Designing a nanobody against a META domain-containing protein

The target is a META domain-containing protein from Rhodovastum atsumiense.

Target sequence: MGDKLSQDEFSLLRDGLENHRWLLVSYGGHPVLDGTRITAAFRDGRVSGTAGCNSYSASYERSARELDIGPAISTRIYCTGPEGVMTQERDYLGLLESAARYRVGGDRLTIADATGYSILEYRQSIDL

Starting nanobody, numbered sequentially along its chain: EVQLVESGGGLVQAGGSLRLSCVASGIGANLYYAAWYRQPPGNERDWVATIGRDTTTYADSVKGRFTVSRDNAKNTLYLQMNSLEPEDTATYYCWDMDDGIWGQGTLVTVSS

This is the structural model for those sequences.
């Protein structure tokens, strides 16, 4: 008995993550600081965006509900404001590297760690 | 590739005014979410102002003196600086917050 489903039918379940710009709404339960903007875009095995002060990228691999993000590399600018922006950047990138699971529902992306705790929540940017 | 070019810097007396411009160019360039930062000589980059689609926020040190605005048709961000003080002396940078791109900076010197 041969496989009668196309690769495209199997692929439909994984396309929600990639080729969108995701705008961070919360990290570790904290709202994103006013005056800052944190983004993520997943494409061609790389996640990239801005982390508040610096640009960043990291490798990723994913299947079904699993997400593995490698160490982030970033530019090395130090910003003195908005207050807390460098701490937010460090905390965001640390949480991103701890990703283990993801879920896309509508215009929302949720990333969870290996214990199942939701660590990052994004909304899809409509500016694309 | 998106590029940002700042202009309008120069030497000005305390109490004076300057208007800075930042032009974004390249495929997909926009300034829907952008910021001005400044870097005083020998120091780190200080946040000045952020403009989004419907919001504008300012550092306390510049509130009431500086105004950020944007002309989307020209892909240009502006910073109007009034009542300048010597402490405003810095290289001013424009930042595209979506693409993570900084401009090259424009120097503002405020003499007492």

All structures and binding effects here are computed estimates that only experiments could confirm.

1. Binder G100, in CDR3, hydrogen-bonds through its backbone to target S55. Judge the G100->S variant: does binding drop? Prediction: Yes, it drops sharply. No reliable bound structure emerges. Glycine may allow a backbone shape or a close approach that a side chain hinders. The starting sequence remains the working design.

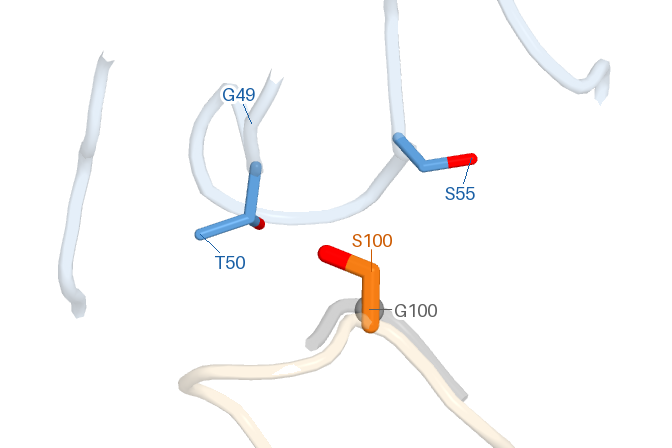
Binder G100->S beside target G49, T50 and S55, with the old residue gray, the new one orange and the target's residues blue. Here and below, any dashes link polar atoms that lie close in one sampled model; the discussion ignores those that don't recur across predictions.

2. Binder D99, in CDR3, forms a salt bridge with target R21. True or false: would D99->T favor binding? Prediction: False; it would strongly disfavor binding. The variant cannot be placed on the target with confidence. Short, branched threonine may be unable to keep a useful link to R21.

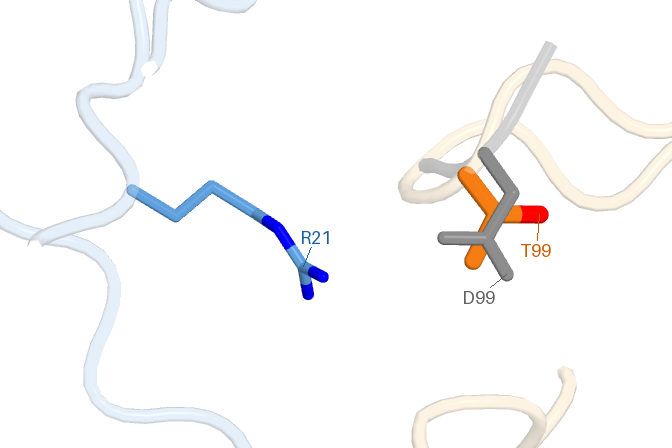
Binder D99->T beside target R21.

3. Binder D54, in CDR2, has no steady target contact, while in CDR3, W95 rests against target G52 and C53 and D99 pairs with target R21. What is the net effect of D54->T, W95->Q and D99->N? Prediction: A large gain in binding, making this the working design. T54 stays out of contact, Q95 hydrogen-bonds to the backbone of target G52 and C53, and N99 hydrogen-bonds to R21. Binder W102 and D98 gain hydrogen bonds to target C53 and T39, respectively, while binder M97 and G100 lose theirs. Glutamine plausibly suits exposed backbone better than a bulky ring does, but no single substitution can take the credit.

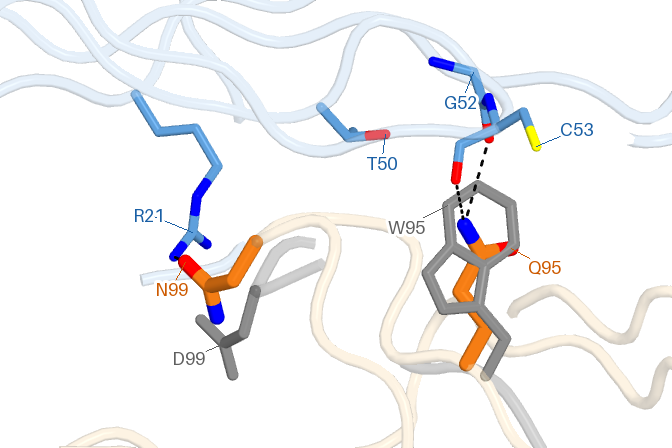
Binder W95->Q and D99->N with target R21, T50, G52 and C53.

4. Binder Y33, in CDR1, lies against target R37 and D127. Would Y33->R help or hurt the interaction? Prediction: Hurt, badly. No convincing complex results. Although arginine could pair with D127, it removes an aromatic surface and may bring positive charge too near R37.

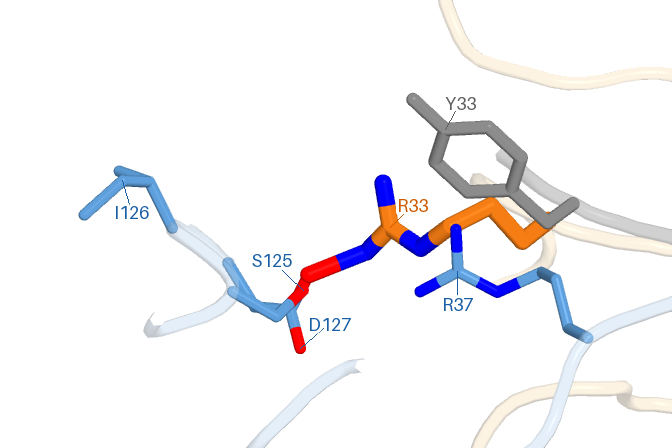
Binder Y33->R with target R37, S125, I126 and D127.

5. Binder M97, in CDR3, nestles against target T36 and R37. Judge M97->F: does binding drop? Prediction: Yes, steeply. F97 touches target R37 and T50 but leaves T36, and binder D98 loses its backbone hydrogen bond to target T39. Despite new contacts with target D127 and L128 elsewhere, the rigid ring probably fits less well than flexible methionine.

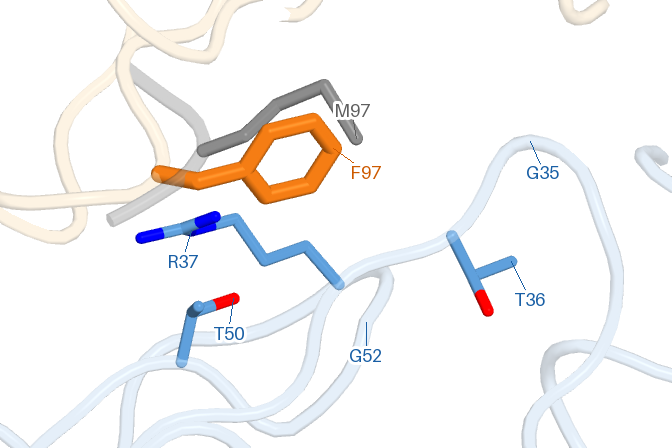
Binder M97->F with target T36, R37 and T50.

6. Binder T50, in CDR2, hydrogen-bonds to the backbone of target G35. In CDR3, D98 forms salt bridges with target R21 and R37 and a backbone hydrogen bond to T39, while G100 grazes target T50 and S55. True or false: would T50->Y, D98->W and G100->L together favor binding? Prediction: False; they would greatly disfavor it. The variant has no dependable bound arrangement. Lost salt bridges and added bulk are both plausible causes, and they cannot be separated here.

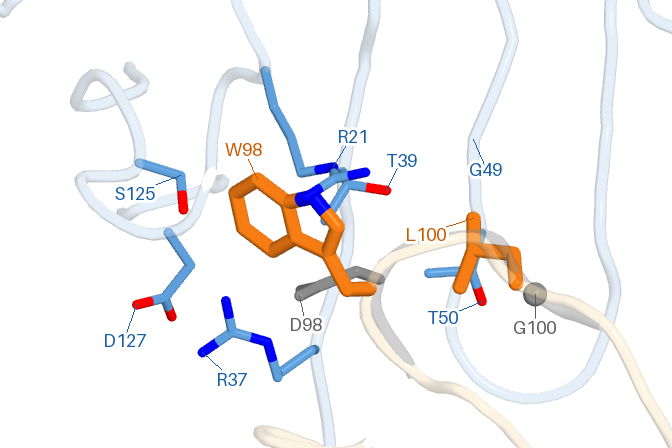
Binder D98->W and G100->L, laid onto the earlier design's pose, near target R21, R37, T39 and T50.

7. Binder Y32, in CDR1, touches target D127, while binder Q95 and N99 hydrogen-bond to the target's G52–C53 backbone and R21, respectively. What is the net effect of Y32->H, Q95->P and N99->F? Prediction: A net loss in binding. H32 touches target D127 and L128, P95 has no steady contact, and F99 leans on R21. The nanobody shifts, rearranging its framework contacts. Neither the proline nor the phenylalanine side chain can replace the lost hydrogen bonds, which may explain the decline.

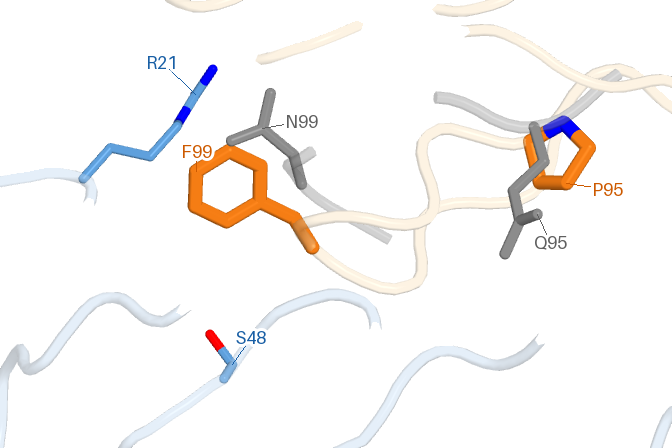
Binder N99->F and Q95->P, with the old binder laid onto the new pose, near target R21 and S48.

8. Binder N30, in CDR1, makes no lasting contact with the target. Would N30->L help or hurt? Prediction: Hurt. L30 makes none either, but binder T50 loses its hydrogen bond to target G35. The local contacts do not explain this, so the effect may be indirect.

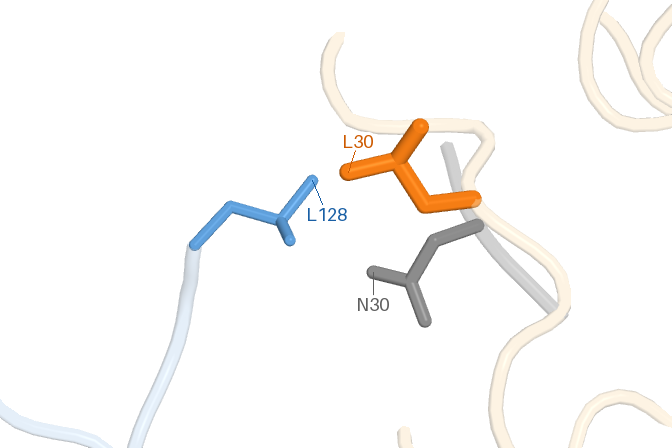
Binder N30->L with target L128.

9. Binder T57, in CDR2, has no regular partner on the target. Judge T57->I: does binding drop? Prediction: No, it climbs, and this variant becomes the working design. I57 brushes target D34 and G35. Extra nonpolar surface at the rim may help, though such faint contact is a weak explanation.

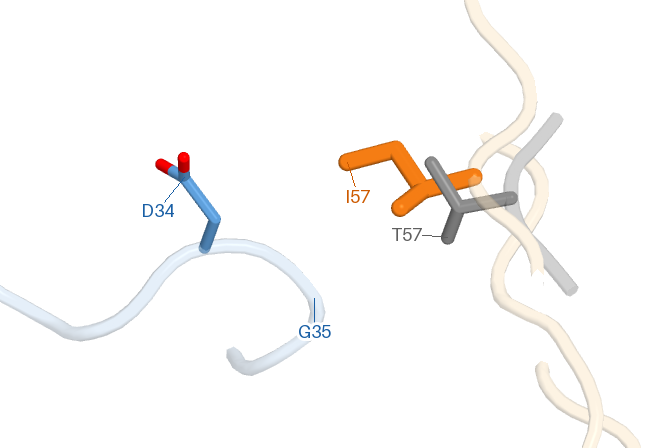
Binder T57->I beside target D34 and G35.

10. Binder N99 hydrogen-bonds to target R21. True or false: would N99->D, a return to the starting residue, favor binding? Prediction: True, and D99 joins the working design. The salt bridge with R21 returns, and binder M97 gains a backbone hydrogen bond to target R37. With nearly the same shape as asparagine, aspartate probably benefits from its charge. This suggests that the gain in variant 3 comes from its other substitutions.

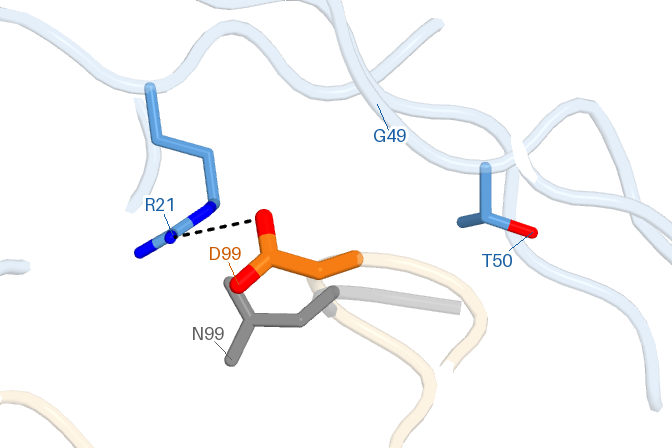
Binder N99->D with target R21, G49 and T50.

11. Binder D99 again pairs with target R21. What is the net effect of D99->Y? Prediction: Essentially no net effect on binding, so the working design keeps D99. Y99 both hydrogen-bonds to R21 and lies against it. Together these contacts seem to compensate for the salt bridge, so negative charge is not the only way to engage this arginine.

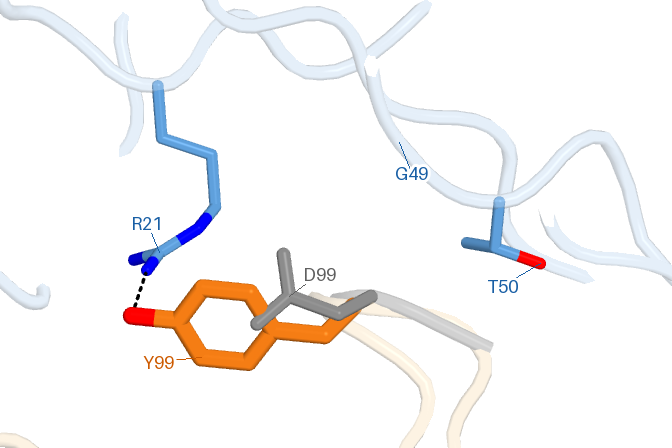
Binder D99->Y with target R21, G49 and T50.

12. Binder G100 only skims target T50 and S55. Would G100->A help or hurt the interaction? Prediction: Hurt. A100 presses against target T50, N54 and S55, but binder M97 loses its backbone hydrogen bond to target R37. As with serine, even a small side chain may distort the loop, costing more than the added contact returns.

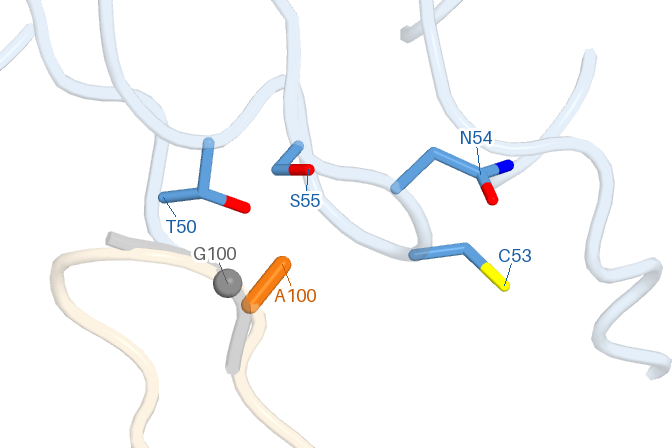
Binder G100->A with target T50, C53, N54 and S55.

13. Binder Y32 now rests on target L128, D98 pairs with target R21 and R37, and D99 also pairs with R21. Judge Y32->V, D98->E and D99->R together: does binding drop? Prediction: Yes, it drops. V32 scarcely reaches target D127, E98 keeps a salt bridge only with R37, and R99 sits close to the similarly charged R21. Binder M97 also loses its hydrogen bond to R37. Trading attraction for repulsion at R21 is a likely cause, though not an isolated one.

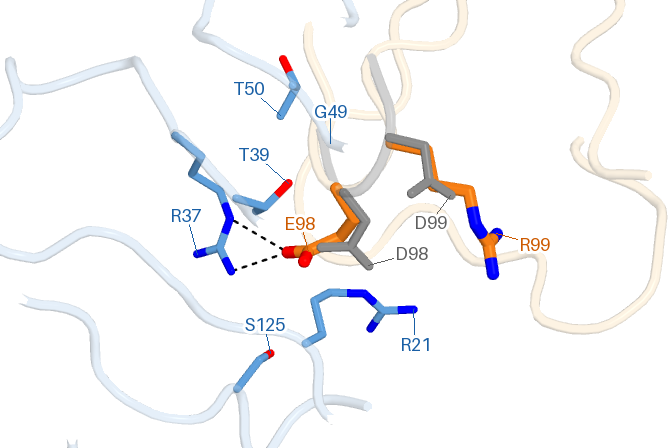
Binder D98->E and D99->R with target R21, R37 and T39.

14. Binder D98 bridges target R21 and R37 with its side chain and bonds to target T39 through its backbone. True or false: would D98->G favor binding? Prediction: False; it would disfavor binding. G98 keeps the T39 bond, but the salt bridges vanish, as does the hydrogen bond from binder M97 to R37. The carboxylate therefore appears to matter, although a looser loop could also contribute.

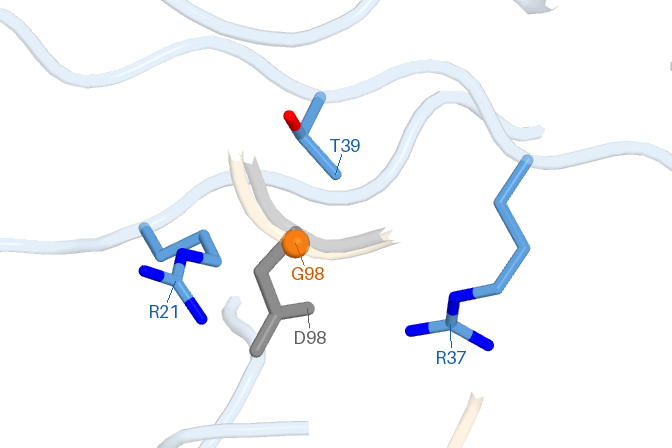
Binder D98->G with target R21, R37 and T39.

15. Binder R53, in CDR2, hydrogen-bonds to the backbone of target I126 and touches L128. Binder I57 grazes target G35, and M97 sits against target T36 and R37. What is the net effect of R53->F, I57->E and M97->A? Prediction: A large loss in binding. No trustworthy complex emerges. Losing a hydrogen-bond donor, placing an acid near target D34 and removing methionine's packing could each contribute.

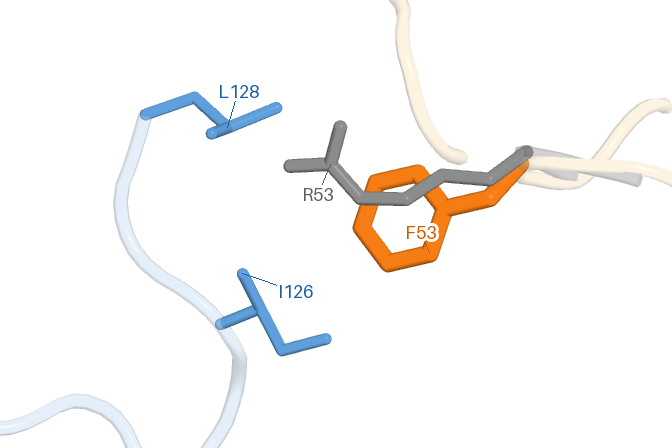
Binder R53->F, laid onto the earlier design's pose, beside target I126 and L128.

16. The working design retains R53, with its contacts to target I126 and L128. Would R53->K help or hurt? Prediction: Neither, really, so R53 stays. K53 keeps the hydrogen bond to I126 and exchanges the L128 contact for a salt bridge with target D127. Either long, positive side chain seems to serve.

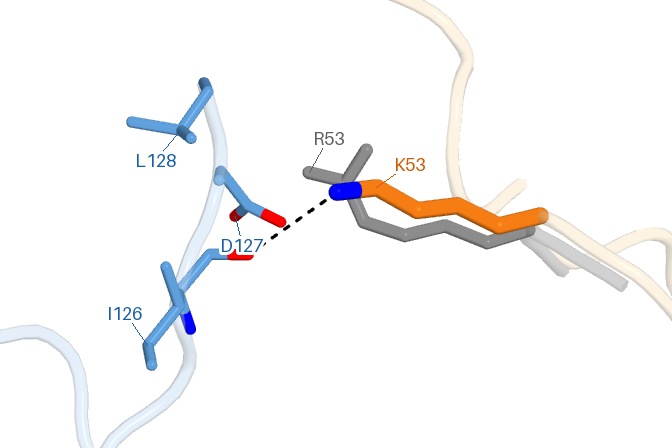
Binder R53->K with target I126, D127 and L128.

The best design overall is variant 10, which carries D54->T, T57->I and W95->Q. Its modelled interface is confident, and it is predicted to bind far better than the start.

Final sequence: EVQLVESGGGLVQAGGSLRLSCVASGIGANLYYAAWYRQPPGNERDWVATIGRTTTIYADSVKGRFTVSRDNAKNTLYLQMNSLEPEDTATYYCQDMDDGIWGQGTLVTVSS

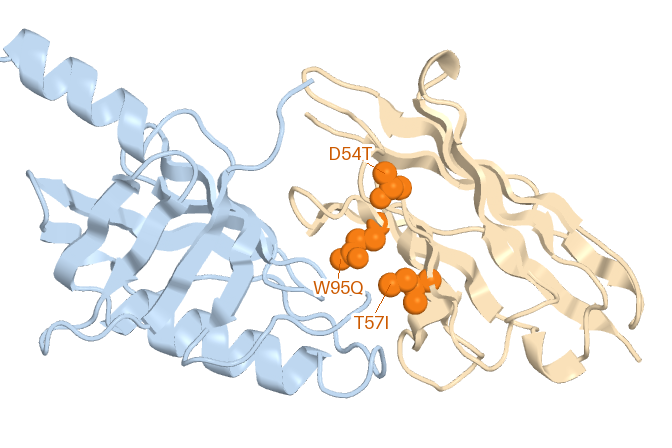
The final complex, with the target pale blue, the binder pale orange and the side chains that differ from the start as orange spheres.

The predictions favor a CDR3 that matches the target's arginines and exposed backbone. That means aspartate at binder position 98 for target R21 and R37, aspartate or tyrosine at 99 for R21, flexible methionine at 97 and glycine at 100. Glutamine at 95 probably helps by bonding to target G52 and C53. Elsewhere on the binder, they favor tyrosine at 33, arginine or lysine at 53 and isoleucine at 57. Binder framework residues Y37, E44, R45, D46, W47 and W102 hold the target stretch from I77 to P82 in the model, though no variant tests them.

The predictions argue against positive charge near target R21 or R37, threonine at binder position 99, phenylalanine at 97 and added bulk at 100. Even a binder residue without steady contacts, such as N30, may not be free to change.